# Minibinder edits against a bdelloid nuclear receptor domain-containing protein

Target, a nuclear receptor domain-containing protein from Bdelloidea: MSTSSSTNRRHISVCSVCGDKASGKHYGVMSCDGCRGFFKRSVRRKIEYKCKGDSTCQVDVNRRNQCQACRFQRCLAMKMKPSGENY

Starting binder: QKKHKKKKKKKKKKLKKEFKKLIKKAKKLIKKLEKQLKKKPKSKYGEQAYYVQQFRELLRELAKNPSEEALRVLKQLLSFLKNMIKKLKKQ

Predicted structure:
């Protein structure tokens, strides 16, 4: 017997990068405010992220801040683009 | 007036030239990396192979709209590709 029906919003409200709750489409991709801000800073600043491992660090809500290189790599793999603010 | 516009036009032309050069370099690295990944077990490197495939599509999108932000993305992408190739060679 089912006791809950409030869990069916996952496909339109989930961050493609880390799986947090998405606030909308940013840089062409459904993403949370955290990953939106991270991508914004990453493309506006002269930065070079380097992964200390083998570029396979897990990127989820709990670990997304542990490796900036893998977070940015995933942003790019999910097709976030500087010109992608058109929805 | 004329000097200001000429400097802005020259800077934009320089940006597009560097962008084109780096796009060509990134395409070569992607091709090399795809070849190396075919030799690796998919259970361990499958996600990396997926990422490289997505990076090829990203290059097409970046080429459409050169900008300072797009150039920074491209430079970081090149860094990712070089690092992945280097790590795969050590195996």
């Amino acid at each position: 017997m089912s006791t809950s029906s409030s869990t069916n919003r996952r496909h339109i409200s989930v961050c493609s990068v880390c799986g947090d709750k998405a606030s909308g489409k940013h840089y062409g991709v459904m993403s949370c405010d955290g990953c939106r801000g991270f991508f914004k800073r990453s493309v506006r600043r002269k930065i070079e992220y380097k992964c200390k491992g083998d570029s396979t660090c897990q990127v989820d809500v709990n670990r997304r801040n542990q490796c900036q290189a893998c977070r940015f790599q995933r942003c790019l793999a999910m097709k976030m683009k500087p010109s992608g603010e058109n929805y | 007036q004329k000097k200001h516009k000429k400097k802005k036009k020259k800077k934009k032309k320089k940006l597009k030239k560097e962008f084109k050069k780096l796009i060509k370099k990134a395409k070569k690295l992607i091709k090399k990396l795809e070849k190396q990944l075919k030799k690796k077990p998919k259970s361990k490197y499958g996600e990396q192979a997926y990422y490289v495939q997505q990076f090829r599509e990203l290059l097409r999108e970046l080429a459409k709209n050169p900008s300072e932000e797009a150039l920074r993305v491209l430079k970081q992408l090149l860094s990712f590709l070089k690092n992945m190739i280097k790590k795969l060679k050590k195996q």

All structures and binding changes here come from a computer model's assessment of predicted interfaces, not from measurements.

## The target-facing sides of helices 2 and 3

Step 1 is Q76M, and this binder is predicted to bind about as avidly as the starting sequence, our working design. In helix 3, Q76 hydrogen-bonds to the backbone of target Y49 and rests against target Y49 and F72. Methionine loses the bond but keeps the packing and adds target S42, perhaps an even trade. The edit is dropped.

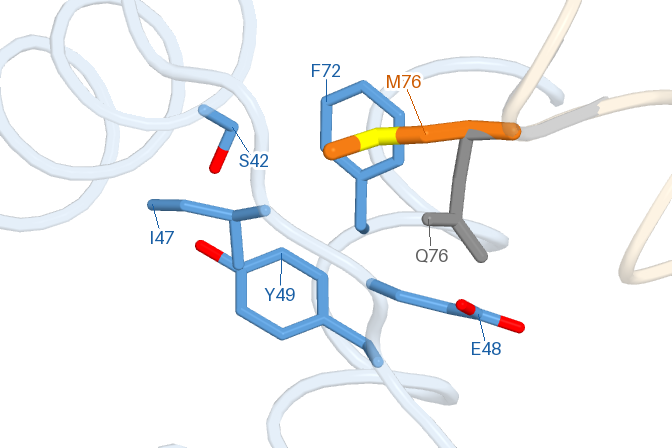
Q76M near target S42, Y49 and F72, with the old side chain gray, the new one orange and target residues blue. Here and below, any dashes link polar atoms that lie close in one sampled model; the discussion ignores those that don't recur across predictions.

Step 2 pairs E57R with L58R in helix 2, and the modelled interface is far worse than the working design's. E57 had a salt bridge to target K79, and L58 lay against target L76. The variant has no reliable docking position. Charge repulsion and lost hydrophobic packing are both plausible causes, and neither edit is kept.

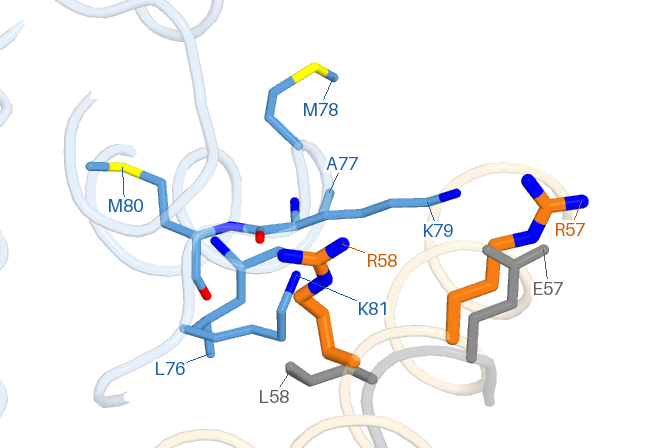
E57R and L58R near target L76, K79 and K81, overlaid on the earlier design's pose.

If we introduce R72L in step 3, we get looser predicted binding, so arginine stays. From helix 3, it hydrogen-bonds to the backbone of target V43 and leans on target R44. Leucine touches target V43 and K46 without that bond, and binder V73 loses its contact with target V43. Leucine's packing apparently does not cover these losses.

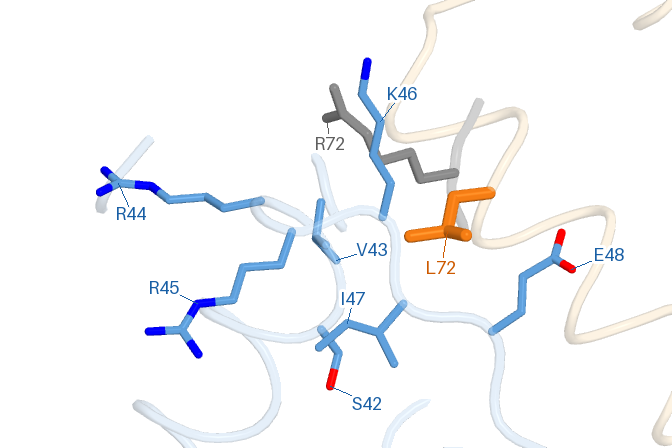
R72L beside target V43, R44 and K46.

Step 4's variant, F80P with K87R, is expected to bind far more weakly and is discarded. In helix 3, F80 covered target A69, F72, Q73 and L76, while K87 bonded to the backbone of target G53 and touched target D54. The model cannot place the variant with confidence. Helix-breaking proline is the natural suspect, though it is not tested alone.

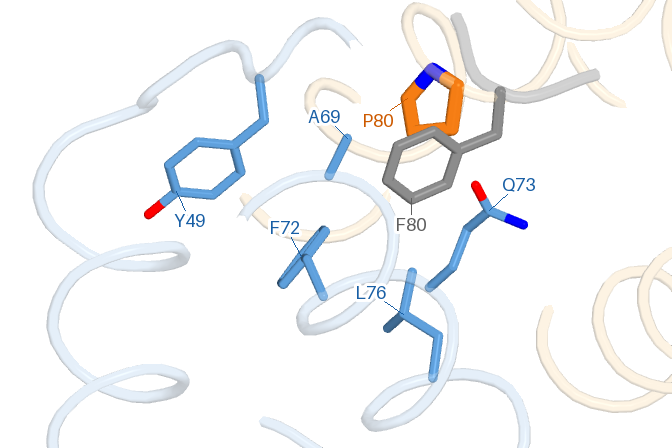
F80P opposite target A69, F72, Q73 and L76.

The binder with L58K and E69K, step 5, should bind far less avidly, by prediction. L58 sat against target L76, and E69 against target V43 and P82; now no dependable pose emerges. Both edits put positive charge beside nonpolar groups on an already basic target, which may explain it. Both are dropped.

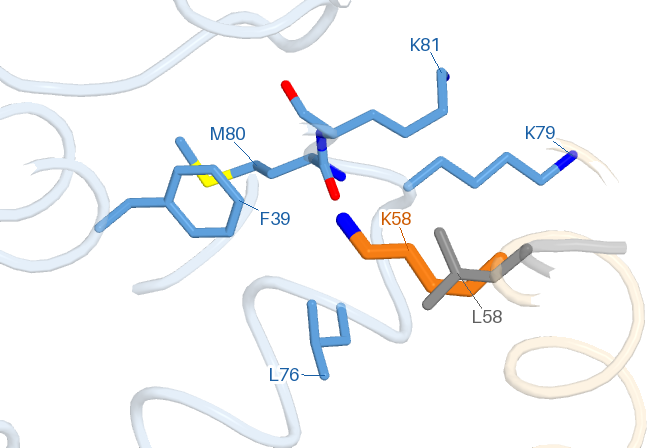
L58K near target L76, K79 and K81, superimposed on the earlier design's pose.

For E69D in step 6, the computed interface is about equal to the working design's. The shorter acid still reaches target V43 and P82 from helix 3, although binder R72 loses its hold on target V43 and R44. Either acid seems acceptable, and we keep E69.

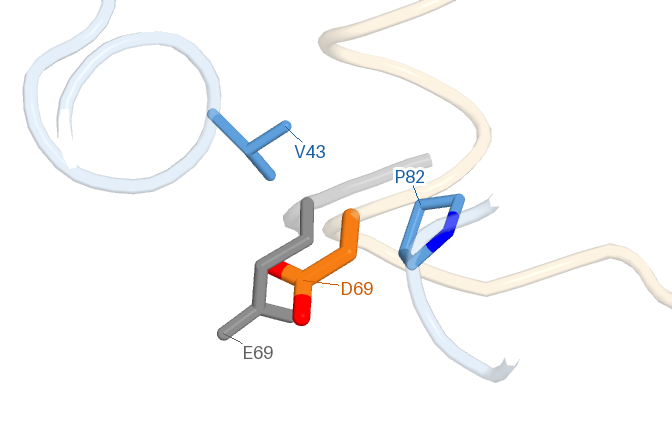
E69D next to target V43 and P82.

## Along helix 2 and the nearby surface

With Q48Y in step 7, we see tighter predicted binding. Q48, early in helix 2, only grazes target T56. Tyrosine lies against target D54 and T56 and hydrogen-bonds to the D54 backbone. Binder E47 and Q54 also gain contacts, while binder F55 leaves target L76 and A77. A broad ring with a polar tip seems to suit this loop, and the variant becomes the working design.

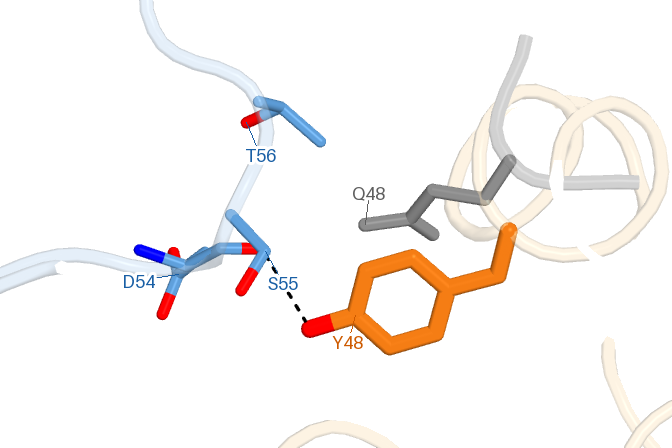
Q48Y at target D54, S55 and T56.

Step 8 combines A63L and S67A, with binding expected to be on par with the working design. Neither the end of helix 2 nor the following loop position touches the target consistently, before or after. Binder E57's lost contact with target K79 has no evident cost. Neither edit is retained.

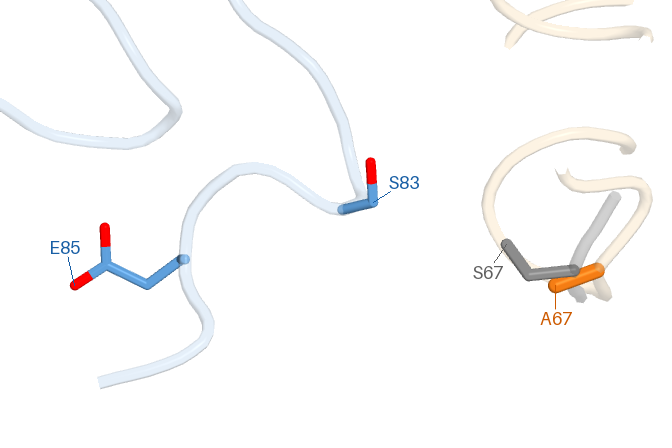
S67A with target S83 and E85.

In step 9, the binder with Y48H and L58F is predicted to bind less avidly, so we leave both behind. Histidine keeps the bond to the target D54 backbone and the contact with target T56, but no longer packs against D54. Phenylalanine keeps target L76 and trades target K81 for K79. The smaller ring at binder position 48 may matter, but the effects cannot be separated.

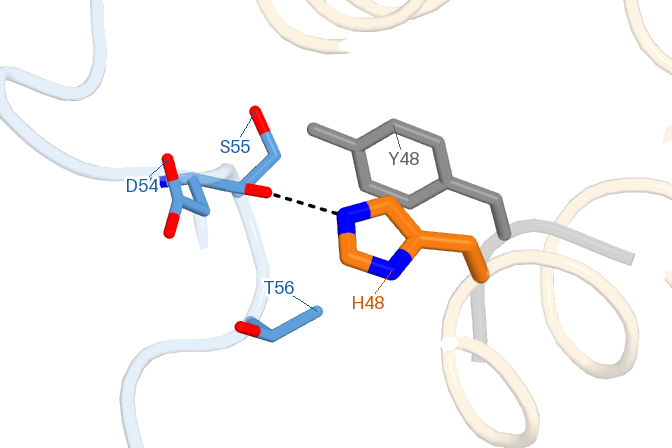
Y48H alongside target D54, S55 and T56.

Step 10 brings Y48L and F55Q, and the modelled interface is far worse. Leucine cannot hydrogen-bond through its side chain and touches target S55 in place of D54 and T56. F55 rested on target Q73, whereas glutamine only brushes target L76 and A77. Binder Q54 also loses target A77 and K79. Removing both rings probably loosens helix 2's fit, and both edits are dropped.

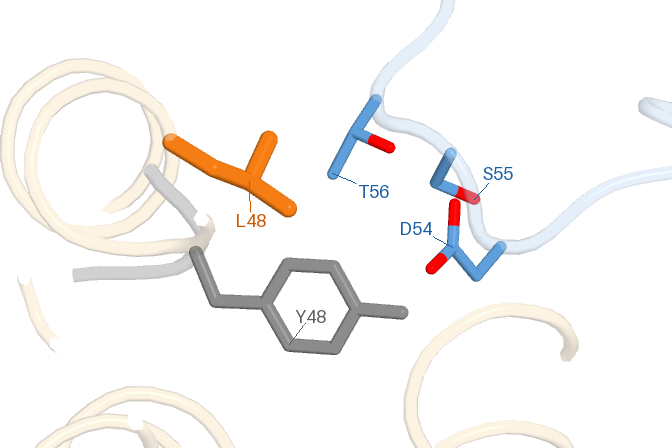
Y48L near target D54, S55 and T56.

If we make K12A and Y50M in step 11, predicted binding loosens, and neither is kept. Binder position 12, in helix 1, has no consistent target contact either way. Y50 lay against target M78, which methionine fails to hold, and binder Q54 and E57 lose packing against target K79. That points tentatively to the loss of the tyrosine.

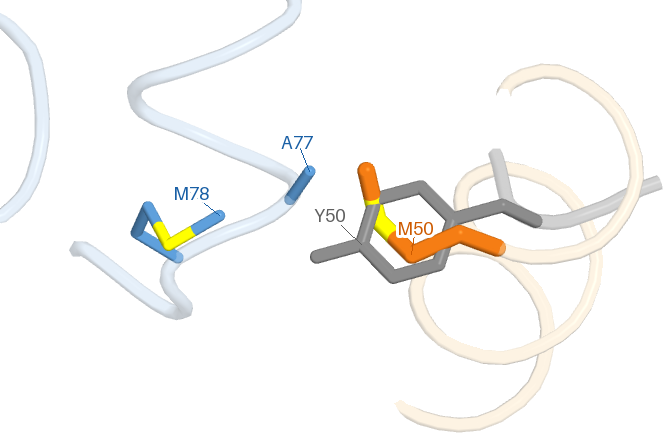
Y50M near target A77 and M78.

## The length of helix 3

Step 12's variant, F80Y with M84L, is expected to bind far more weakly and is set aside. Tyrosine keeps target Q73 but leaves target A69, F72 and L76, bonding instead to the target S55 backbone. Leucine also meets target S55, where M84 only skimmed target Q73. Binder Y48 loses its bond to target D54, so the new contacts may come at the price of a shifted fit.

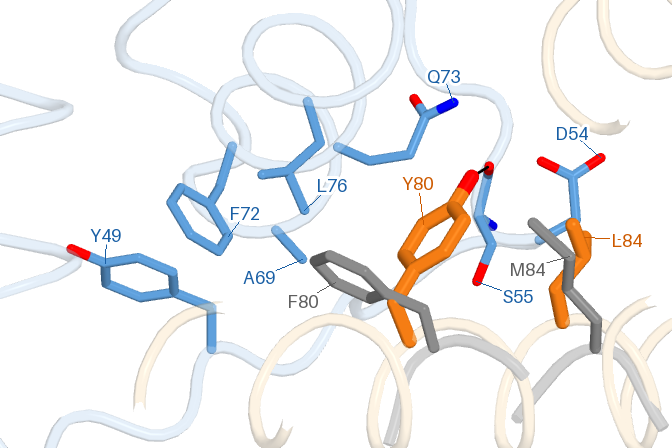
F80Y and M84L near target S55, A69, F72, Q73 and L76.

The binder with V73L and S79H, step 13, is predicted to bind far less avidly. V73 nestled among target V43, L76 and P82, and S79 hydrogen-bonded to target E48. Both replacements are bulkier, so crowding could be why the model finds no convincing placement. The working design stands.

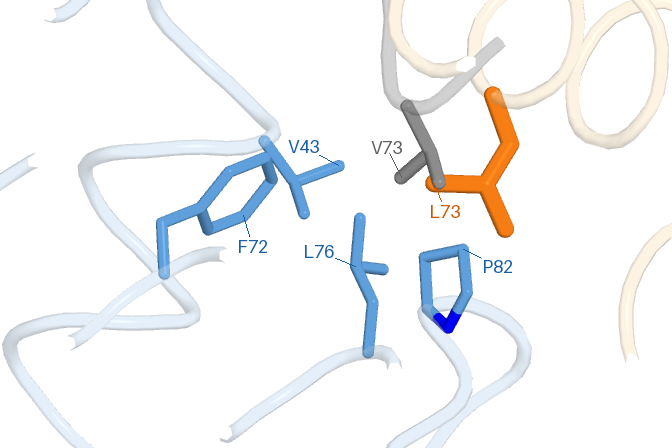
V73L among target V43, F72, L76 and P82.

For R72T with N83Q in step 14, the computed interface is far better, and both edits join the working design. Threonine gives up arginine's contacts, including the bond to target V43, and sits against target V43 and K46. N83 bonded to target S55; the longer glutamine bonds to the backbone of target Y49 and C51 and lies along target K50. Binder Q76 moves its backbone bond from target Y49 to S42.

T72 touches the same residues as leucine did in step 3, which suggests the gain comes from Q83. Without either edit tested alone, that remains an inference.

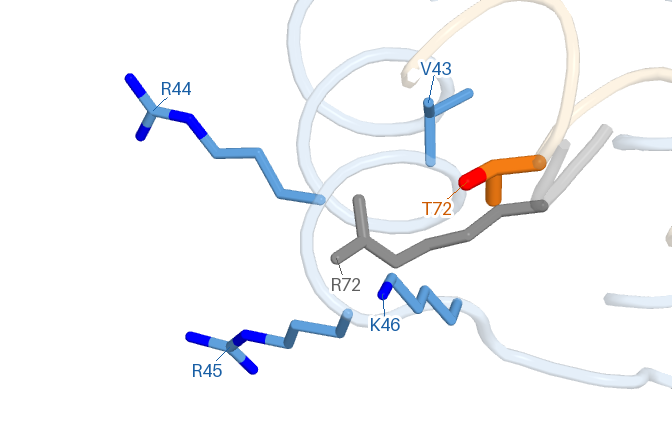
R72T beside target V43, R44 and K46.

## Helix 2 and its neighbours on helix 3

If we introduce A49L in step 15, predicted binding holds steady, so alanine stays. Neither side chain in this helix 2 position engages the target consistently. Binder Y48 loses target D54, while binder K44 and E47 gain salt bridges to target D54 and R74, respectively. These shifts may cancel out.

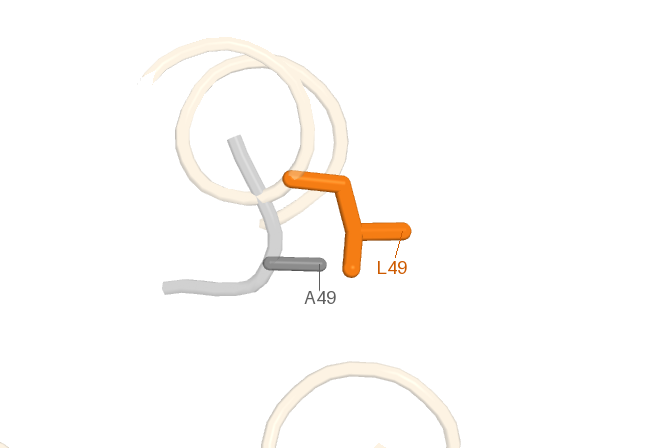
A49L, with no target residue near enough to be drawn.

Step 16's variant, L58Y with F80L, is expected to bind more strongly and becomes the working design. Tyrosine keeps target L76 and K79, trades target K81 for M80, and hydrogen-bonds to the M80 backbone, which step 9's phenylalanine could not do with its side chain. L80 retains only target Q73 from F80's patch, while binder V73 regains target L76. The new bond may outweigh the lost packing, but neither edit is isolated.

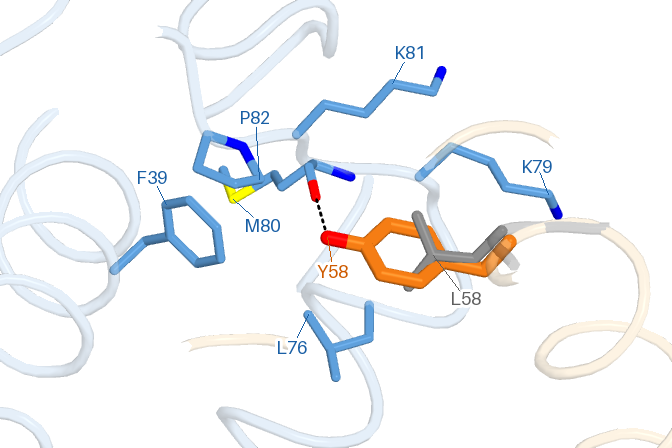
L58Y against target L76, K79, M80 and K81.

The binder with Y51F, step 17, is predicted to bind about as avidly as the working design. Both rings rest on target Q73 and A77 from helix 2, so the hydroxyl appears dispensable. Y51 stays.

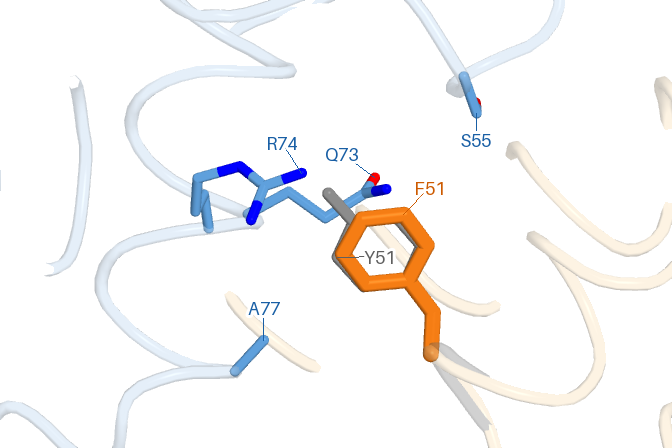
Y51F facing target Q73 and A77.

## The whole interface

The best design comes from step 16 and carries Q48Y, L58Y, R72T, F80L and N83Q. Its modelled interface is confidently placed, and its predicted binding is far better than the starting binder's.

Its sequence: QKKHKKKKKKKKKKLKKEFKKLIKKAKKLIKKLEKQLKKKPKSKYGEYAYYVQQFREYLRELAKNPSEEALTVLKQLLSLLKQMIKKLKKQ

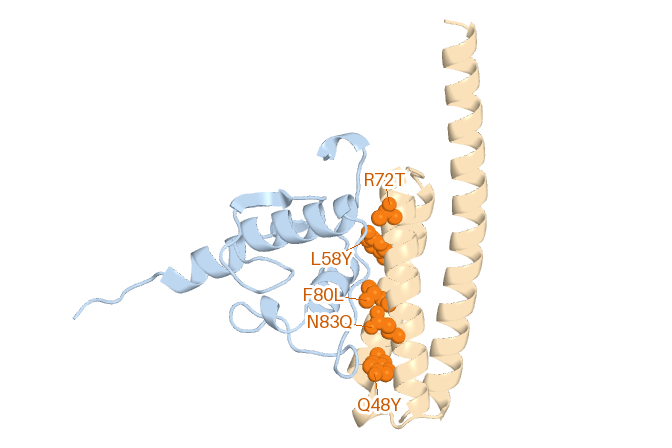
The final complex, with the target pale blue, the binder pale orange and side chains that differ from the start as orange spheres.

The predictions favor a mostly hydrophobic centre, with binder Y51, F55, Y58, V73, L77 and L80 covering target Q73, L76 and A77. Binder position 51 takes either tyrosine or phenylalanine, and position 80 can be leucine, at least alongside Y58.

Around that centre, they favor side chains that reach exposed target backbone: binder Y48 to target D54, Y58 to target M80, Q83 to target Y49 and C51, and K87 to target C51 and G53. Binder E57 complements target K79, and Y50 seems worth keeping. Binder position 69 accepts either acid, and position 76 accepts glutamine or methionine.

The changes to avoid are positive charge at binder positions 57, 58 and 69, proline or tyrosine at 80, extra bulk at 73 and 79, and loss of the rings at 48 and 55. These warnings all come from paired edits, so each is provisional for any single position.